# Mutating a minibinder against a BRCT domain-containing protein

The target is a BRCT domain-containing protein from Pseudomonadota.

Target sequence: MNLHFLYRNAKGETKHYEVANWVEAGYYVSGFCLAARALRTFRKDRVIEYLRGGYALLAEPYMPAPPKIARARTSGFDRNLPQITFTGFAQEHRSDLERRAGVAGLRVVQSVTQSLTFLCTGPNAGPKKVAKARDQRVYILTEWQLSALLETGELPDDYWD

Starting binder: QLNLSIRVGVDSKEMQEQAKNMVETFLDDGGDVEDAPFILKLIKKQIKLNGFKPLYLFAKVRN

Modelled complex:
């Protein structure tokens, strides 16, 4: 069932939208915008009126975002493959981890490069590599945390503990 | 000044381009960098709805 709604965008333009295969999260709805022939993200608090019973389709059709301070921004989408390297693993096990990371779309590198995203540490992790990774604000993962990342695509909740 | 960086891994050039559109329209319509978790959740849902598995999906905010 498609959503139909009257929407006022950030430029103040008011238009009717029909959106297929929509999903919602918090203050936002995303789906295939038929007019744009592309996926688009909409703010629920910019919807003026839901049409054709659209209000009943959403779990939380009214959810205004708190007022926010306007901020300058840089590009939000980054096309570079995340780089990963390993320390403290036996060679056979390291090779298996590298293969699994490559299949998941990560770029395997052999050192703590300037562009490194992840360092996966094993029992015998080199303290020099770990220190360099910390200095560069690299995500430092145990093997368990890496496995969770490779299965879900996201850092596990317990990473920040 | 805050910089938001979102990286999306999925085995489909078209789905990755759609994820890019989702991020750009989120920002263009006044999406806040503090709402990055919501846009990530939406992208994850859309990737799965379109029959793909997210390979990686994360955001980083820097001053």
């Amino acid at each position: 069932m498609n959503l139909h709604f009257l929407y006022r965008n950030a430029k103040g333009e008011t238009k009717h939208y029909e959106v297929a295969n929509w999903v919602e999260a918090g203050y936002y709805v995303s789906g295939f915008c038929l007019a744009a022939r592309a996926l688009r993200t909409f703010r629920k608090d910019r919807v003026i009126e839901y049409l054709r019973g659209g209000y009943a389709l959403l779990a939380e059709p009214y959810m205004p975002a708190p007022p926010k301070i306007a901020r300058a921004r840089t590009s939000g989408f980054d096309r570079n493959l995340p780089q990963i390297t390993f320390t403290g693993f036996a060679q056979e096990h390291r090779s298996d981890l590298e293969r699994r990371a490559g299949v998941a779309g990560l770029r395997v590198v052999q050192s703590v490069t300037q562009s490194l995203t992840f360092l996966c540490t094993g029992p015998n992790a080199g303290p020099k590599k770990v220190a360099k990774a910390r200095d560069q604000r690299v995500y430092i993962l145990t093997e368990w945390q890496l496995s969770a990342l490779l299965e879900t695509g996201e850092l596990p909740d317990d990473y920040w503990d | 000044q805050l910089n938001l960086s979102i990286r999306v891994g999925v085995d489909s050039k078209e789905m990755q381009e759609q994820a890019k559109n989702m991020v750009e329209t989120f920002l263009d319509d006044g999406g806040d960098v503090e709402d990055a978790p919501f846009i990530l959740k939406l992208i994850k849902k859309q990737i799965k709805l379109n029959g793909f598995k997210p390979l990686y999906l994360f955001a980083k905010v820097r001053n």

All structures and binding effects here are computed, not measured, and may be mistaken.

## 1. Lys20Arg and Leu55Gln

Binder Lys20 rests against target Phe77 and the like-charged Arg79, while binder Leu55 only grazes the target. How does this variant compare with the starting template?

Prediction: The mutations are predicted to be harmless. Binder Arg20 keeps the Phe77 contact and the nearby like charge, and Gln55 stays peripheral, so the chemistry changes little.

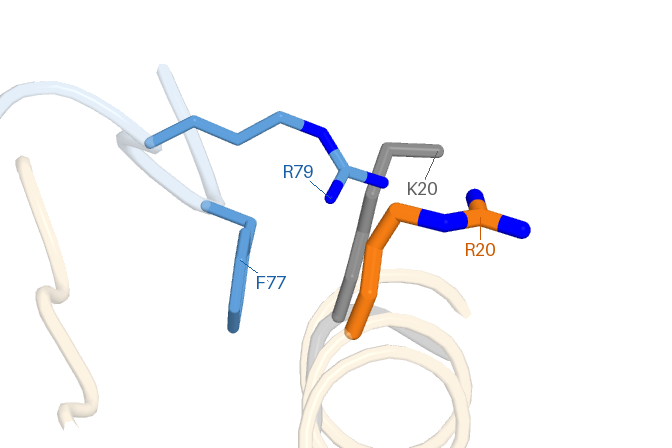
Lys20Arg beside target Phe77 and Arg79, with the old side chain gray, the new one orange and target residues blue. Dashes in these pictures mark polar contacts in a single prediction; a bond that most other predictions lack is treated as absent in the text.

## 2. Gln16Ser and Leu49Arg

In the binder's two helices, Gln16 touches target Phe77 and Leu49 touches target Asn21. What happens when both change?

Prediction: The modelled interaction is about as strong as before. Binder Ser16 scarcely reaches Phe77 and Arg49 still meets Asn21, suggesting that neither original side chain is essential.

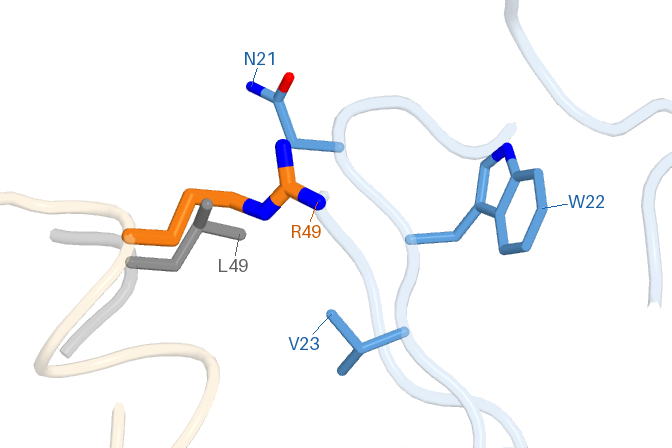
Leu49Arg with target Asn21, Trp22 and Val23.

## 3. Val23Met and Leu57Met

Binder Val23 sits against target Phe77, and binder Leu57, in strand 2, pairs backbones with target Gly153. How do two methionines fare?

Prediction: They are predicted to weaken binding greatly. Both contacts disappear, as do the hydrogen bonds from binder Asn3 and Ser5 to the target. Either long, flexible side chain may fit poorly.

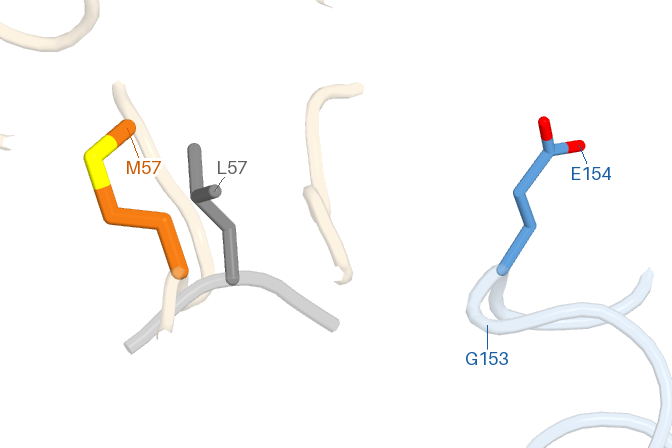
Leu57Met with target Gly153 and Glu154.

## 4. Val23Gly and Phe38Tyr

Binder Val23 meets target Phe77, while binder Phe38 lies along target Ala25 through Tyr28. What follows from shrinking one and adding a hydroxyl to the other?

Prediction: The modelled interaction gets weaker, and the binder shifts. Its Tyr38 keeps the same partners, but Gly23 has no stable contact. Glycine, which removes packing and tends to loosen helices, is the likelier cause.

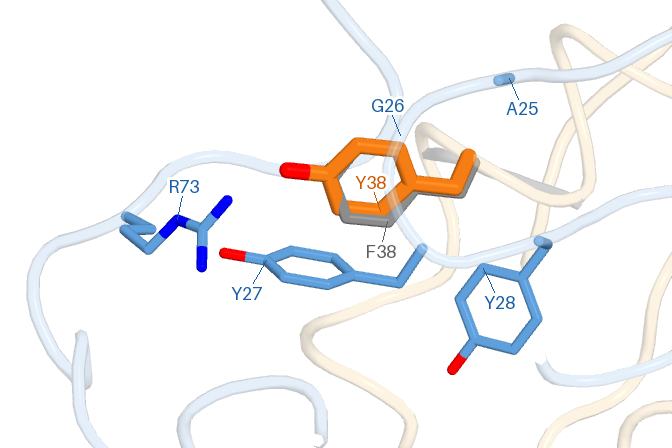
Phe38Tyr with target Ala25 through Tyr28 and Arg73, the old binder overlaid on the new pose.

## 5. Arg7Ser and Gln18Val

Binder Arg7 lies against target Pro82, salt-bridges to Asp78 and hydrogen-bonds to Thr117. Binder Gln18 touches target Ala38 and Leu39, bonding to the latter's backbone. What do shorter side chains do?

Prediction: This variant is predicted to weaken binding. Binder Ser7 only brushes Asp78, and Val18 keeps just the packing on Leu39. Lost reach at either site could explain it.

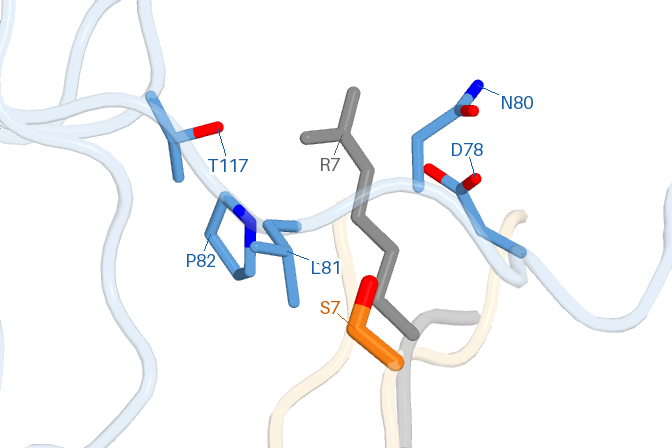
Arg7Ser with target Asp78, Pro82 and Thr117.

## 6. Arg7Phe and Leu57Ile

Binder Arg7 contacts target Asp78, Pro82 and Thr117, and binder Leu57 pairs with the backbone of target Gly153. What is the effect of a ring and an isomer?

Prediction: The modelled interaction gets stronger, and this variant becomes the template. Binder Phe7 gives up the salt bridge and hydrogen bond but still covers Asp78 and Pro82, while Ile57 preserves the pairing. Aromatic rings sit well on proline and β-branched residues favor strands, so either may contribute.

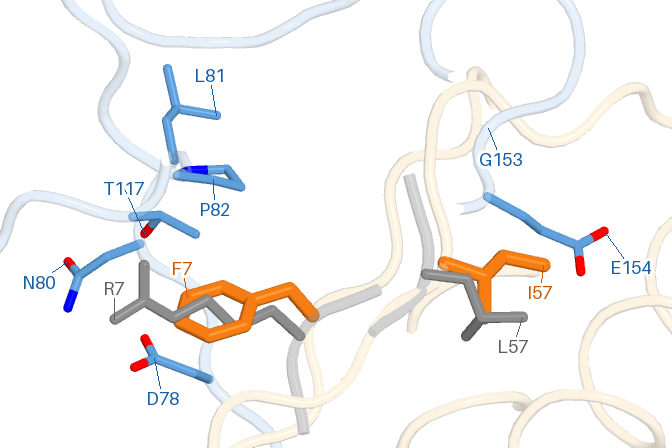
Arg7Phe and Leu57Ile with target Asp78, Pro82, Thr117, Gly153 and Glu154.

## 7. Asn3Thr and Ile6Leu

In binder strand 1, Asn3 hydrogen-bonds to target Thr74, and Ile6 pairs backbones with target Gly76 and Asp78. Do these conservative swaps matter?

Prediction: They are predicted to be harmful. Binder Leu6 keeps its pairing, but Thr3 hardly reaches Thr74. Losing those hydrogen bonds may loosen the strand's end.

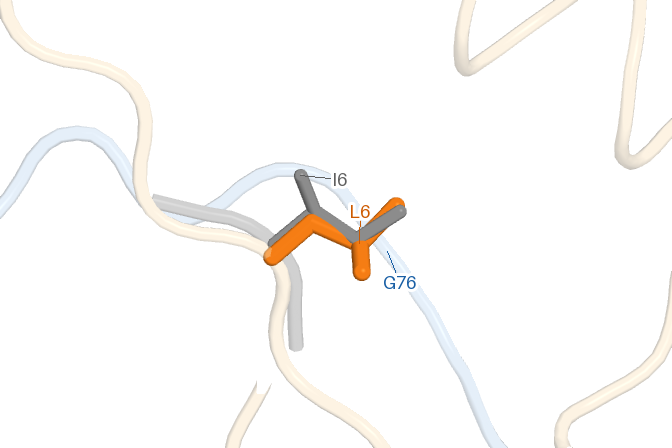
Ile6Leu with target Gly76.

## 8. Phe7Tyr and Lys60Leu

Binder Phe7 covers target Asp78 and Pro82, and binder Lys60 hydrogen-bonds to the backbone of target Leu116. How does this pair compare with the template?

Prediction: Predicted binding is essentially unchanged, so the template stays. Binder Tyr7 retains the packing and adds a hydrogen bond to Asp78. Binder Leu60 leans on target Tyr139, while binder Arg62 takes over the Leu116 bond, perhaps compensating.

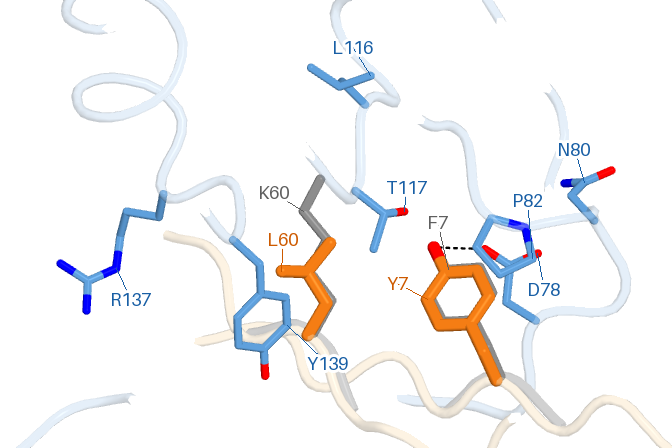
Lys60Leu and Phe7Tyr with target Asp78, Pro82, Leu116 and Tyr139.

## 9. Phe7Glu and Pro54Lys

Binder Phe7 rests on target Asp78 and Pro82, and binder Pro54, in a loop, skims target Thr152. What do two new charges bring?

Prediction: The modelled interaction gets much weaker. Binder Lys54 gains a hydrogen bond to Thr152 and a salt bridge to target Glu154, but Glu7 loses the ring's packing and puts a negative charge beside Asp78. Repulsion is a plausible cause, though removing proline may also matter.

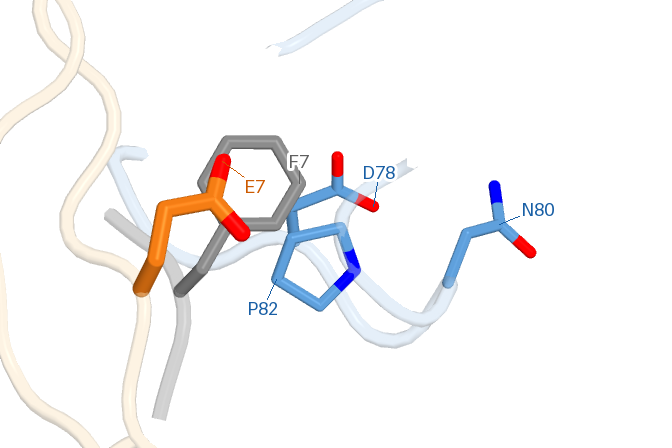
Phe7Glu with target Asp78, Asn80 and Pro82.

## 10. Leu42Met and Asn63Gln

Binder Leu42 nestles against target Val23 through Ala25, Tyr28 and Ser30. The binder's terminal Asn63 grazes target Arg137. What does extra length do?

Prediction: It is predicted to be harmless. Binder Met42 keeps those neighbors and adds target Val29, while Gln63 remains marginal. The patch seems to accept either hydrophobic side chain.

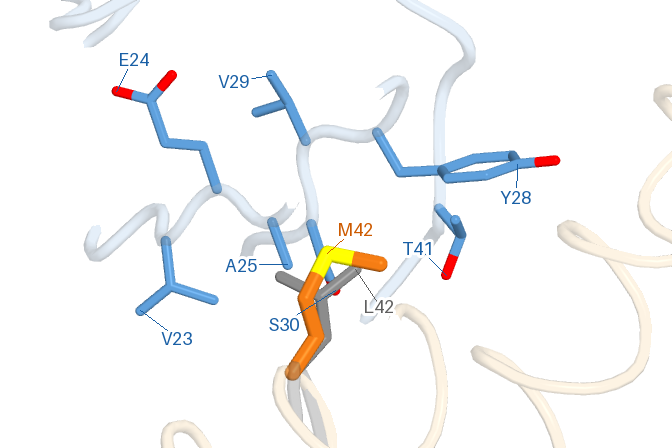
Leu42Met with target Val23 through Ala25 and Tyr28 through Ser30.

## 11. Lys20Arg and Asp32Leu

Binder Lys20 touches target Phe77 and Arg79, and Asp32, in the loop between the binder's helices, lightly touches target Lys68. How does this combination fare?

Prediction: It is predicted to weaken binding. Binder Leu32 meets target Pro66 and Lys68, but binder Asp35 loses its salt bridge to Lys68. Binder Arg20 behaves as in variant 1, so suspicion falls on removing an acid near that lysine.

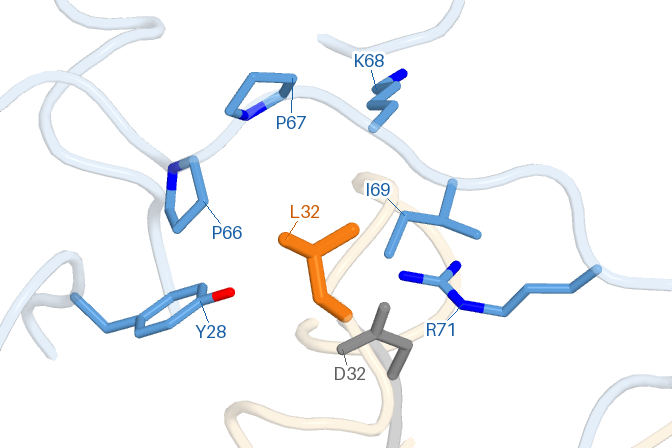
Asp32Leu with target Tyr28, Pro66 and Lys68.

## 12. Leu4Lys and Ala19Ile

Binder Leu4 makes backbone hydrogen bonds with target Ser75 and Gly76, and binder Ala19 just reaches target Phe77. What do added charge and bulk do here?

Prediction: The pair is predicted to be very harmful. Neither new residue holds a contact, and binder Asn3 loses a hydrogen bond to target Thr74. Either mutation may disturb how strand 1 and helix 1 sit against this target loop.

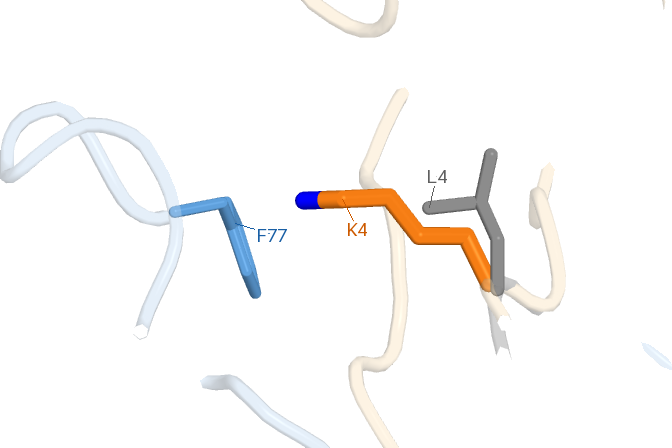
Leu4Lys with target Phe77, the old binder overlaid on the new pose.

## 13. Lys45Glu and Ile47Leu

In binder helix 2, Lys45 touches target Val23 and hydrogen-bonds to the backbone of target Glu24. Binder Ile47 has no lasting target contact. What follows from a charge reversal and an isomer swap?

Prediction: The variant is predicted to strengthen binding and becomes the template. Binder Glu45 keeps only the Val23 contact and Leu47 still has none, while binder Gln46 gains a hydrogen bond to target Ser30. The contacts do not clearly explain the gain, though leucine may steady the helix.

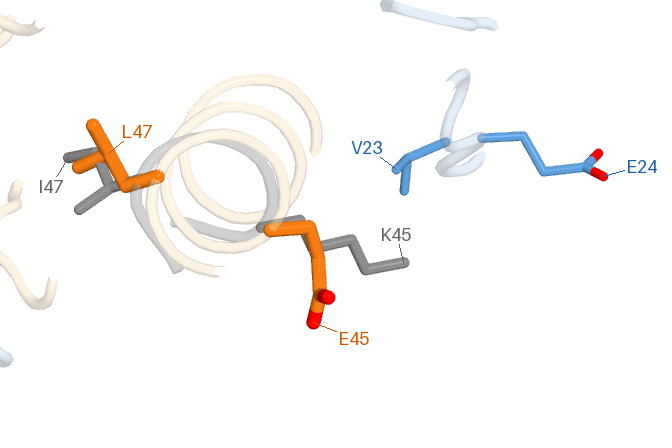
Lys45Glu and Ile47Leu with target Val23 and Glu24.

## 14. Glu24Asp and Val61Tyr

Binder Glu24 makes no regular target contact, and binder Val61 brushes target Arg137. Does resizing them matter?

Prediction: The modelled interaction hardly changes, and the template stays. Binder Asp24 and Tyr61 are no more engaged than their predecessors, probably because both positions are peripheral.

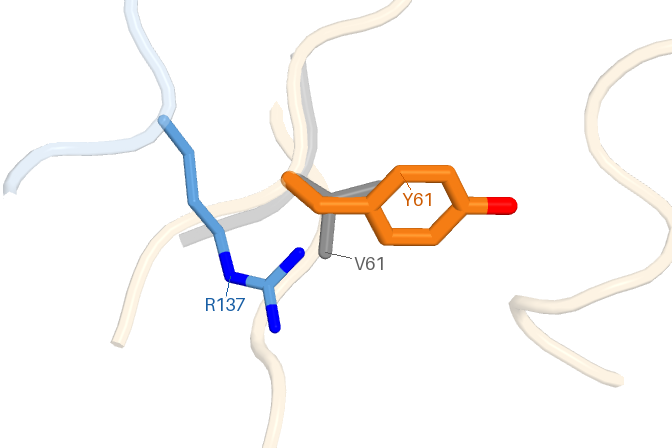
Val61Tyr with target Arg137.

## 15. Lys20Tyr and Ile57Tyr

Binder Lys20 contacts target Phe77 and Arg79. Binder Ile57 pairs with target Gly153 and touches Glu154. How do two tyrosines compare?

Prediction: The modelled interaction gets weaker. Binder Tyr20 keeps both partners without the like charge, and Tyr57 adds a hydrogen bond to Glu154. These local gains do not explain the decline, but contacts lost elsewhere, including binder Leu4 with target Ser75, suggest the rings disturb the wider fit.

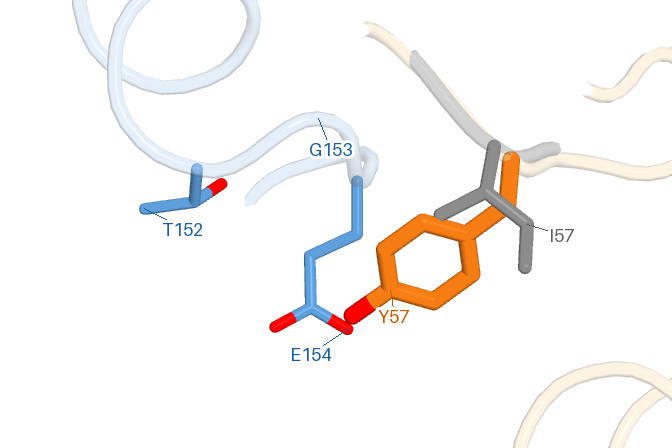
Ile57Tyr with target Thr152, Gly153 and Glu154.

## 16. Glu45Tyr and Phe58Arg

Binder Glu45 touches target Val23, and binder Phe58 sits against target Pro82, Thr117 and Phe118. What results from adding one ring and removing another?

Prediction: Binding is predicted to weaken sharply, and the pose moves. Binder Tyr45 still meets Val23, but Arg58 leaves its patch, and binder Phe7 loses Pro82. A charged side chain probably suits this largely hydrophobic surface poorly.

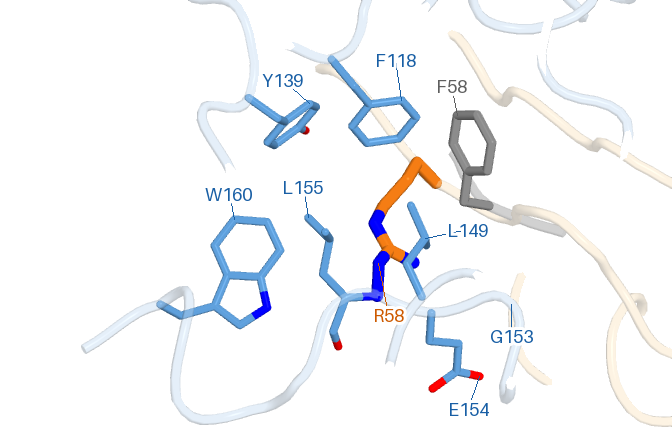
Phe58Arg with target Phe118, Tyr139, Leu149 and Gly153.

## What this target wants

The best design is variant 13, carrying Arg7Phe, Leu57Ile, Lys45Glu and Ile47Leu. Its predicted binding is far stronger than the starting binder's, with a confidently modelled interface.

Final binder: QLNLSIFVGVDSKEMQEQAKNMVETFLDDGGDVEDAPFILKLIKEQLKLNGFKPLYIFAKVRN

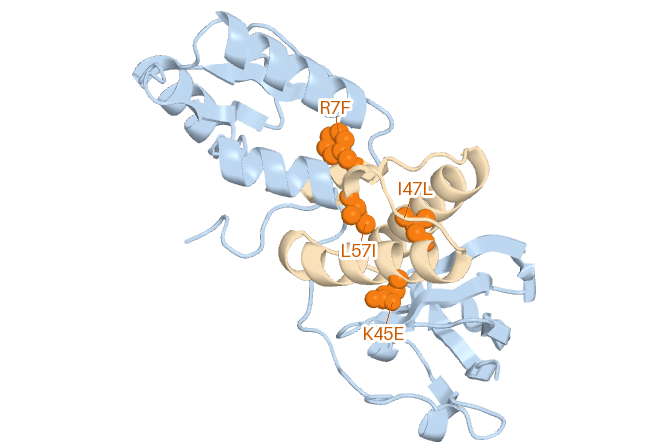
The final complex, with the target pale blue, the binder pale orange and the mutated side chains as orange spheres.

Mutations came in pairs, so preferences at single positions are inferences. The predictions favor keeping both binder strands anchored: Asn3, Leu4 and Ile6 along target Thr74 through Asp78, and Ile57 against target Gly153. They also favor aromatic rings at binder positions 7 (Phe or Tyr) and 58 (Phe) around target Pro82.

In the binder's helices, the favored pattern is compact Ala19 and Val23 against target Phe77, a ring at 38, and Leu or Met at 42 near target Tyr28. Binder Glu45 and Leu47 are best kept together, as are acidic Asp32 and Asp35 near target Lys68. Binder Asp29, never mutated, holds a polar network with target Tyr7, Arg40 and Arg46.

Binder positions 16, 24, 49, 55, 61 and 63 appear tolerant. The predictions argue against an acid or a small residue at 7, a positive charge at 4 or 58, Gly or Met at 23, and Met or Tyr at 57.